A leucine in a surface loop is the most distinctive residue of this site: in the starting model, successive turns of one binder helix closed around it. It belongs to the target, a WSC-domain-containing protein from Lentinus tigrinus.

Target sequence: MRFTPLTLIALALPVYVYSFDPPTLPFGWTTWYACVVDNPSRVIVDDVITQSSNNTPAACIEHCDAQLYLWAGVEYSNECHCGIGLQPLGPPPQAPVSECDLPCSGDPNLACGGSWRIQIYLCTGLPRCGA

Starting binder, a 75-residue minibinder: SLMQILQKMQMLLYRMLKRALKKLKKKKKKKKPSGPPPGPPGPPGPDEDEILMEIRMLKQALMFVMQLQYHLQQQ

Computed backbone of the complex, before any changes:
């Protein structure tokens, strides 16, 4: 049996179970890592975790920015993480974006990480963010 | 190595930023109002301005160190 052109095309196409909207981020903040493997020691240094029924990347970032943190992350649908840095020093273990597939508690059209999977945001527009 | 030096600087900056954030929290707790203030909230005091400037400078230093680390990783 030989592969047909349609069979080869189907094998090359990515399969998406659910497509999330891109989040609108507050001014000066960027997506630093799309999806990172988190652990009990935490990738975010001095990680302050808040559980919210209204969690979105924008809401979490605003929460962290108001507390003057440089780093924000959304995890497990309802977790907002804030902190001062990343650990270990160097790039954290990254995961496929498909593993950050839990809808945000504050907006089901947006992704908010997964089980031990965190989306990482950084204030890159200093001094405007973190003021 | 240069990367090891940058990593040591990064850890020092994390420690300094953590300390500065704690100082800011202590200053805000000591300024609790006894009742609702009339009009808009006033500006931060002079010592609070110094802590805020330190925090801003530490954030900029961290961003600079991270940019250097990124360039080293590309080589």
């Amino acid at each position: 049996m030989r592969f047909t052109p349609l069979t080869l095309i189907a094998l090359a196409l990515p399969v998406y179970v659910y497509s999330f909207d891109p989040p609108t981020l507050p001014f000066g903040w960027t997506t630093w890592y799309a999806c990172v493997v988190d652990n009990p020691s935490r990738v975010i240094v001095d990680d302050v975790i808040t559980q919210s029924s209204n969690n979105t990347p924008a809401a979490c970032i605003e929460h962290c920015d108001a507390q003057l943190y440089l780093w924000a992350g959304v995890e497990y649908s309802n977790e907002c993480h804030c902190g001062i840095g990343l650990q270990p020093l160097g790039p954290p273990p990254q995961a496929p974006v498909s593993e950050c597939d839990l809808p945000c508690s504050g907006d089901p059209n947006l992704a908010c990480g997964g089980s031990w999977r965190i989306q990482i945001y950084l204030c890159t527009g200093l001094p405007r963010c973190g003021a | 190595s240069l990367m090891q030096i940058l990593q040591k600087m990064q850890m020092l900056l994390y420690r300094m930023l953590k300390r500065a954030l704690k100082k800011l929290k202590k200053k805000k707790k000591k300024k609790k109002p006894s009742g609702p203030p009339p009009g808009p909230p006033g500006p931060p005091g002079p010592d609070e301005d110094e802590i805020l400037m330190e925090i801003r400078m530490l954030k900029q230093a961290l961003m600079f160190v991270m940019q250097l680390q990124y360039h080293l990783q590309q080589q």

The binder's first helix lay along target loops bearing L89, I84 and Y69, and its second crossed target L70, L126, W32 and W71. Every structure and every effect on binding described here came from computation, not experiment. Each step made one mutation in the working design, the best binder so far.

The first step, L17H, was predicted to bind far more weakly. Binder L17, in the first helix, had rested on target I84, and with histidine the complex could not be modelled reliably. A polar ring is probably a poor partner for that hydrocarbon side chain.

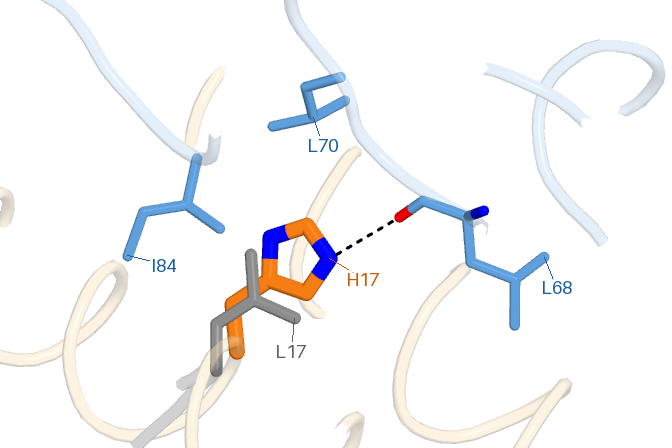
L17H near target L68, L70 and I84, with the old side chain gray, the new one orange and target residues blue. In every panel, a dashed line is a polar contact in that particular model; some don't hold up in repeat predictions, and the text doesn't count them.

With Q10E, the prediction was for weaker binding. Binder Q10, also in the first helix, had lain against target L89, and the variant's placement was uncertain. Glutamate has nearly the same shape, so the likely cost was a charge beside a leucine.

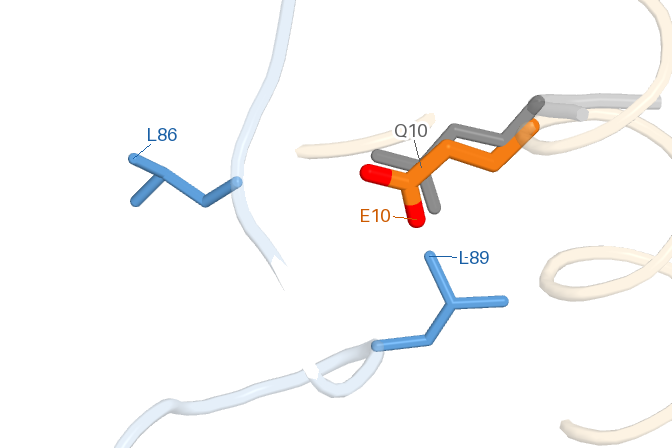
Q10E near target L86 and L89.

L52F was expected to bind much more weakly. Binder L52, in the second helix, only grazed target L68, and phenylalanine left no dependable binding mode. So faint a contact does not explain the loss, though the ring may have disturbed the binder's own packing.

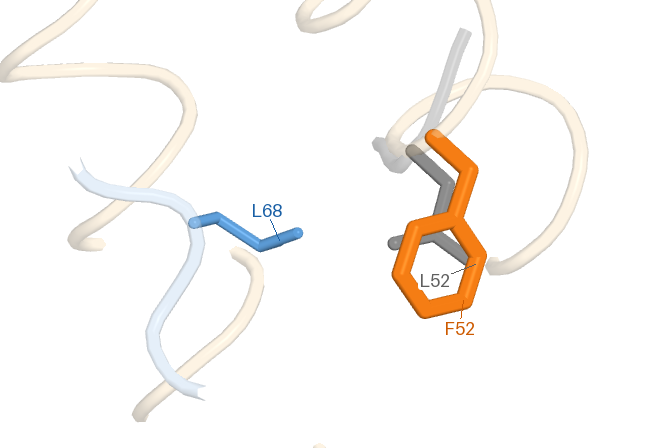
L52F near target L68.

Next came Y70Q, which was predicted to bind more tightly. Binder Y70, late in the second helix, had made no lasting contact, whereas glutamine settled against target W32. A slimmer, flexible side chain may reach the tryptophan more easily. Y70Q entered the working design.

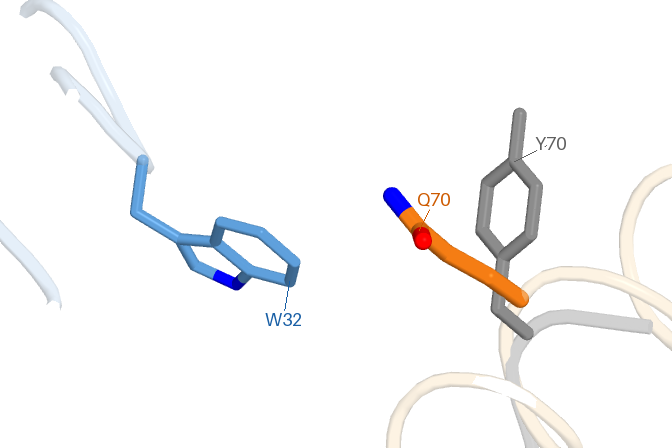
Y70Q near target W32.

For M63R, computed binding was far weaker. Binder M63, midway along the second helix, had covered target L122, T124 and L126, and the arginine variant found no convincing position. A long, charged side chain probably suited this mostly nonpolar patch poorly.

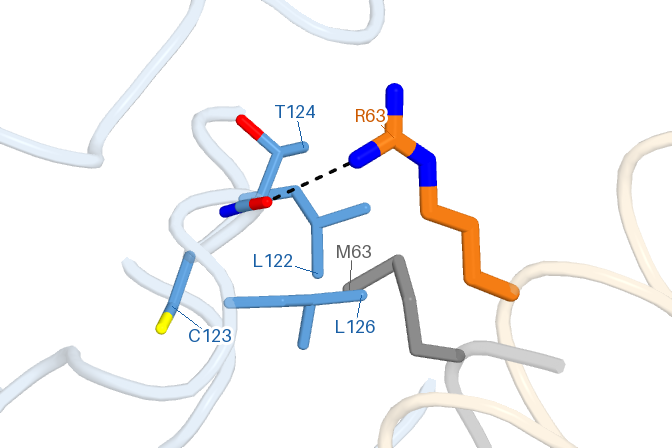
M63R near target L122, C123, T124 and L126.

M66V left predicted binding about unchanged. In the working design, binder M66 touched target W71, and valine touched W32 as well. The added contact brought no clear benefit, so methionine stayed.

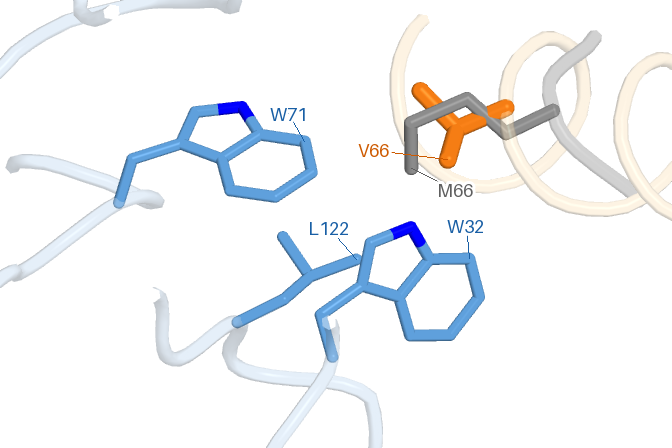
M66V near target W32, W71 and L122.

M63F was modelled as binding much more weakly. Phenylalanine kept target L122 and T124 but lost L126. Elsewhere, binder Q60 picked up L126 and binder M11 left target L89. Together with the arginine result, this suggested limited room at position 63, even for a hydrophobic group.

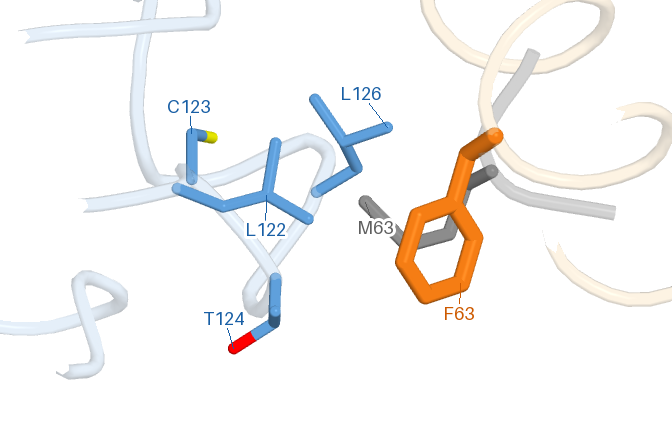
M63F near target L122, C123, T124 and L126.

Back in the first helix, Q7S was predicted to bind more weakly. Serine still touched target L89, as glutamine had, but binder Q10 lost its contact with that leucine. The shorter side chain may have loosened the packing around the loop.

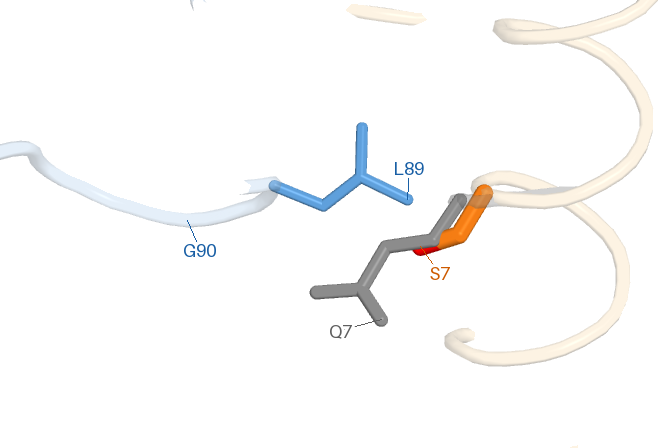
Q7S near target L89 and G90.

L21R gave far weaker predicted binding. Binder L21, further along that helix, had leaned on target Y69, and with arginine no trustworthy complex emerged. Leucine's compact, nonpolar shape presumably fitted the tyrosine better.

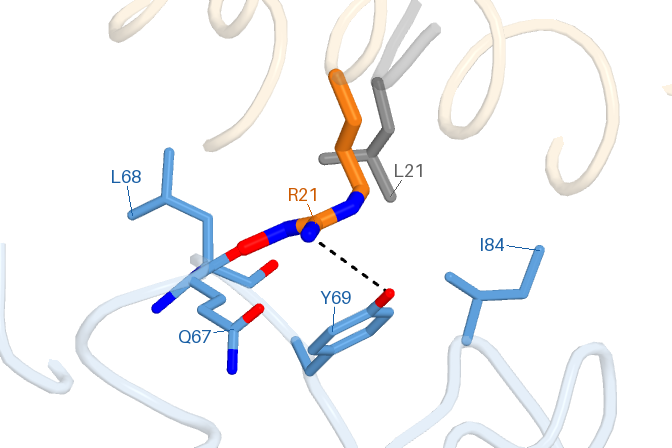
L21R near target Q67, L68, Y69 and I84.

L17V was expected to bind a great deal more weakly. Where binder L17 had met target I84, valine left the docking unresolved. Since valine is hydrophobic too, the position seemed to need leucine's reach and shape as well as its chemistry.

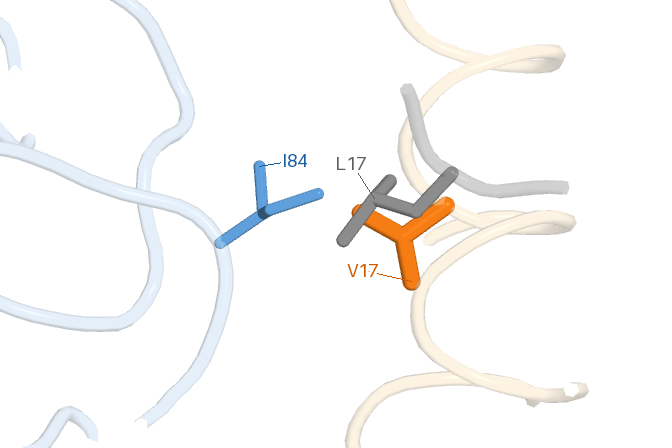
L17V near target I84.

With M66E, the binder was predicted to bind more tightly. Methionine had touched target W71, while glutamate spanned W32, W71 and L122. Binder I55 also gained target L68 and binder Q60 gained L126, although binder M63 lost L122. Glutamate may lay its methylene groups against the tryptophans while its charge stays in water; no salt bridge appeared. M66E was carried forward.

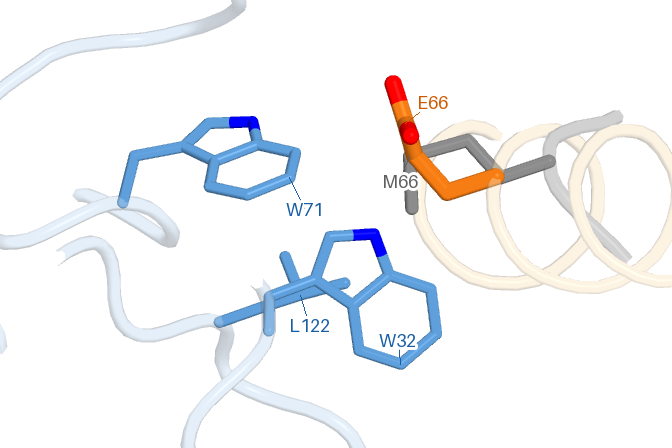
M66E near target W32, W71 and L122.

For Q60F, the model indicated much weaker binding. Binder Q60, in the second helix, touched target L126, and so did phenylalanine. The contacts do not account for the drop, but a larger hydrophobic group evidently offered no automatic gain beside a leucine.

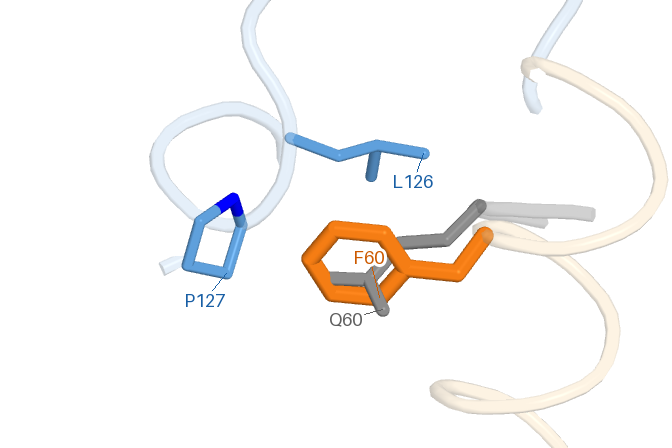
Q60F near target L126 and P127.

L62F was computed to bind far more weakly. Binder L62 had sat against target L70, a strand residue, and the variant could not be placed with confidence. The rigid ring may have crowded a close fit between leucines.

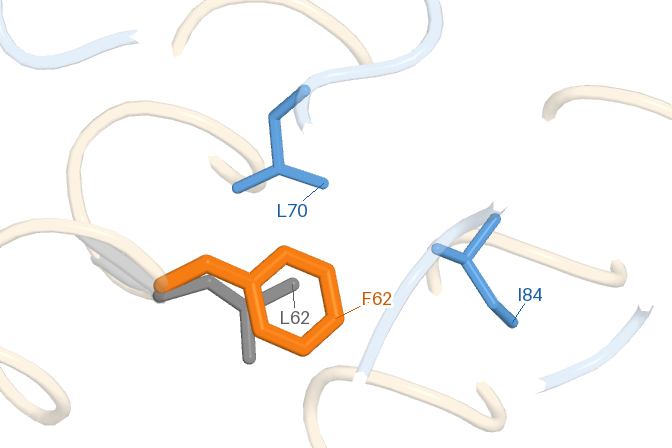
L62F near target L70 and I84, with the variant laid onto the earlier design's pose.

K59S led to much weaker predicted binding. Binder K59 had lain across target L70, and in the starting model it had also hydrogen-bonded to the backbone of target L68. Serine gave no reliable arrangement, probably because it lacks lysine's long hydrocarbon stem and the reach of its amino group.

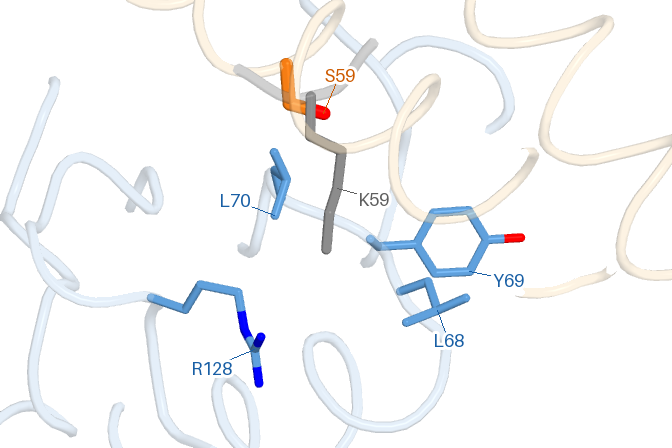
K59S near target L68, Y69, L70 and R128.

L21I was predicted to bind far more weakly. Binder L21 had contacted target Y69, but with isoleucine the binder's position became doubtful. Isoleucine has the same size but branches nearer the backbone, so this result and the arginine one pointed to a need for leucine's particular shape.

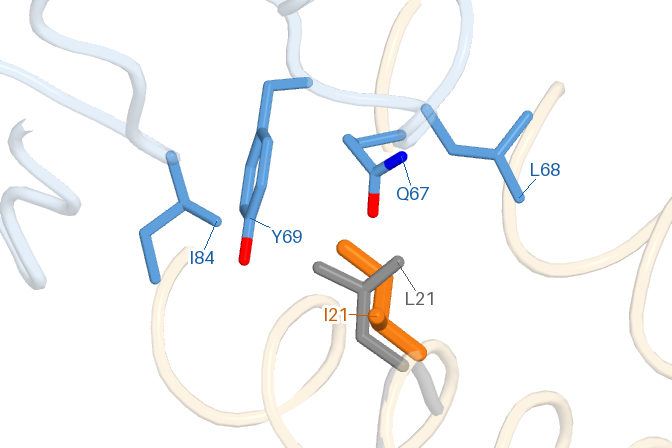
L21I near target Q67, L68, Y69 and I84.

For M63V, the prediction was tighter binding. Binder M63 by then touched target T124 and L126, and valine kept both while regaining L122. A compact side chain may let the helix sit closer, which would also fit the losses with bulky arginine and phenylalanine. M63V joined the working design.

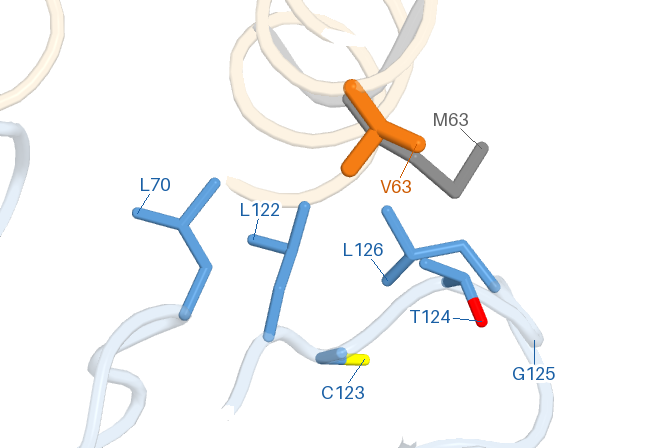
M63V near target L70, L122, C123, T124, G125 and L126.

E66I was modelled as binding more weakly. Isoleucine touched target W32, W71 and L122, just as glutamate had. Binder L21 gained target L68, but binder Y14 lost V45 and binder V63 lost T124, hinting at a shift of the whole binder. Methionine, valine and isoleucine gave no sign that a purely nonpolar side chain was best here.

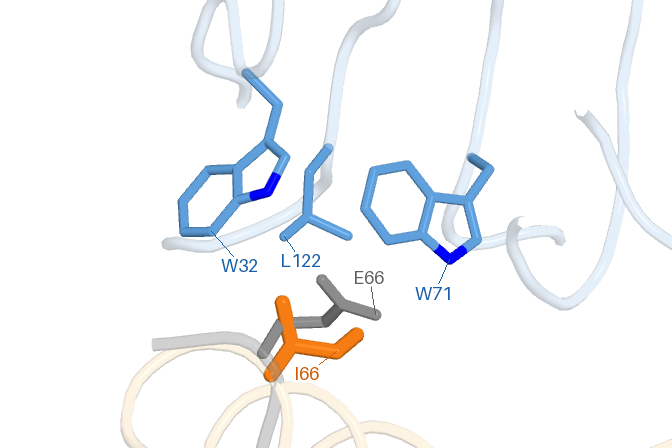
E66I near target W32, W71 and L122.

Y14Q made little difference to predicted binding. Binder Y14, in the first helix, had touched target V45, I84, G85 and L89 and hydrogen-bonded to the backbone of L86. Glutamine retained only I84 and G85, so the other contacts may have contributed less than their extent suggested. Tyrosine was kept.

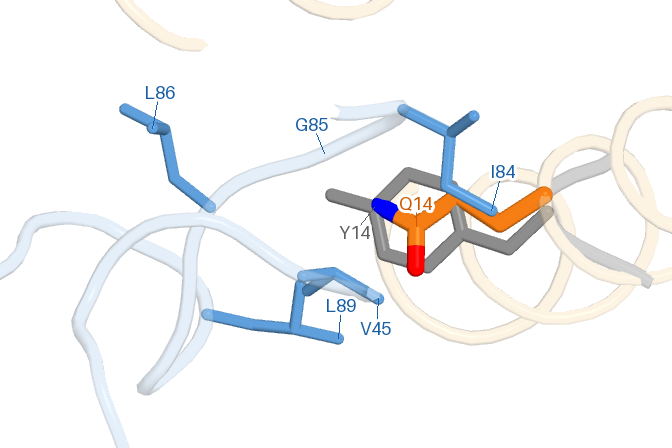
Y14Q near target V45, I84, G85, L86 and L89.

L17H, tried again in the updated working design, was predicted to bind more weakly. This time histidine held leucine's contact with target I84, and binder V63 gained target L70. The penalty was milder than before, perhaps because the altered second helix steadied the complex, but leucine still appeared the better fit.

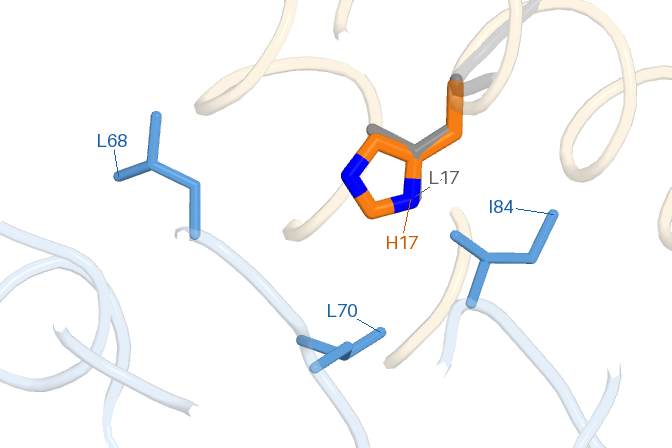
L17H near target L68, L70 and I84.

The best design overall carried M63V, M66E and Y70Q, all in the second helix. It was predicted to bind far more tightly than the starting binder, with a confidently modelled interface.

Final sequence: SLMQILQKMQMLLYRMLKRALKKLKKKKKKKKPSGPPPGPPGPPGPDEDEILMEIRMLKQALVFVEQLQQHLQQQ

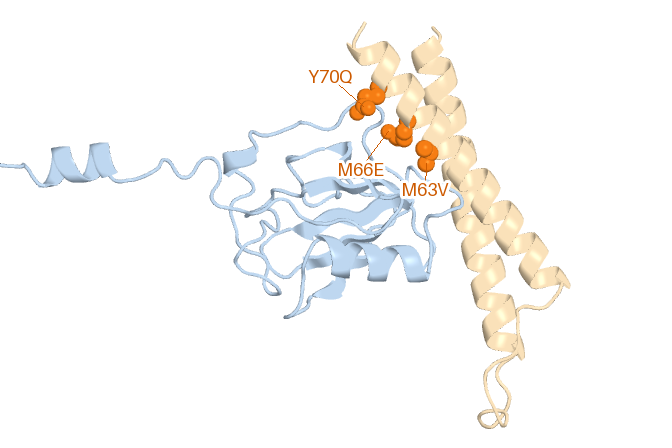
The whole final complex, with the target pale blue, the binder pale orange and the side chains that differ from the start as orange spheres.

The predictions favor a binder that meets this target's nonpolar surface with closely fitted side chains. On the first helix, they favor leucine at 17 against target I84, leucine at 21 against target Y69, and glutamine at 7 and 10 around target L89. Position 14 tolerated glutamine in place of tyrosine. On the second helix, they favor lysine at 59 and leucine at 62 over target L70, and a compact valine at 63 against target L122, T124 and L126. Beside the target's tryptophans, flexible polar side chains did best: glutamate at 66 and glutamine at 70.

The predictions argue against phenylalanine at binder positions 52, 60, 62 and 63, against charge at 10, 21 and 63, and against shortening 7 or 59 to serine. They also disfavor histidine or valine at 17 and isoleucine at 21, where even a similar hydrophobic side chain could not stand in for leucine.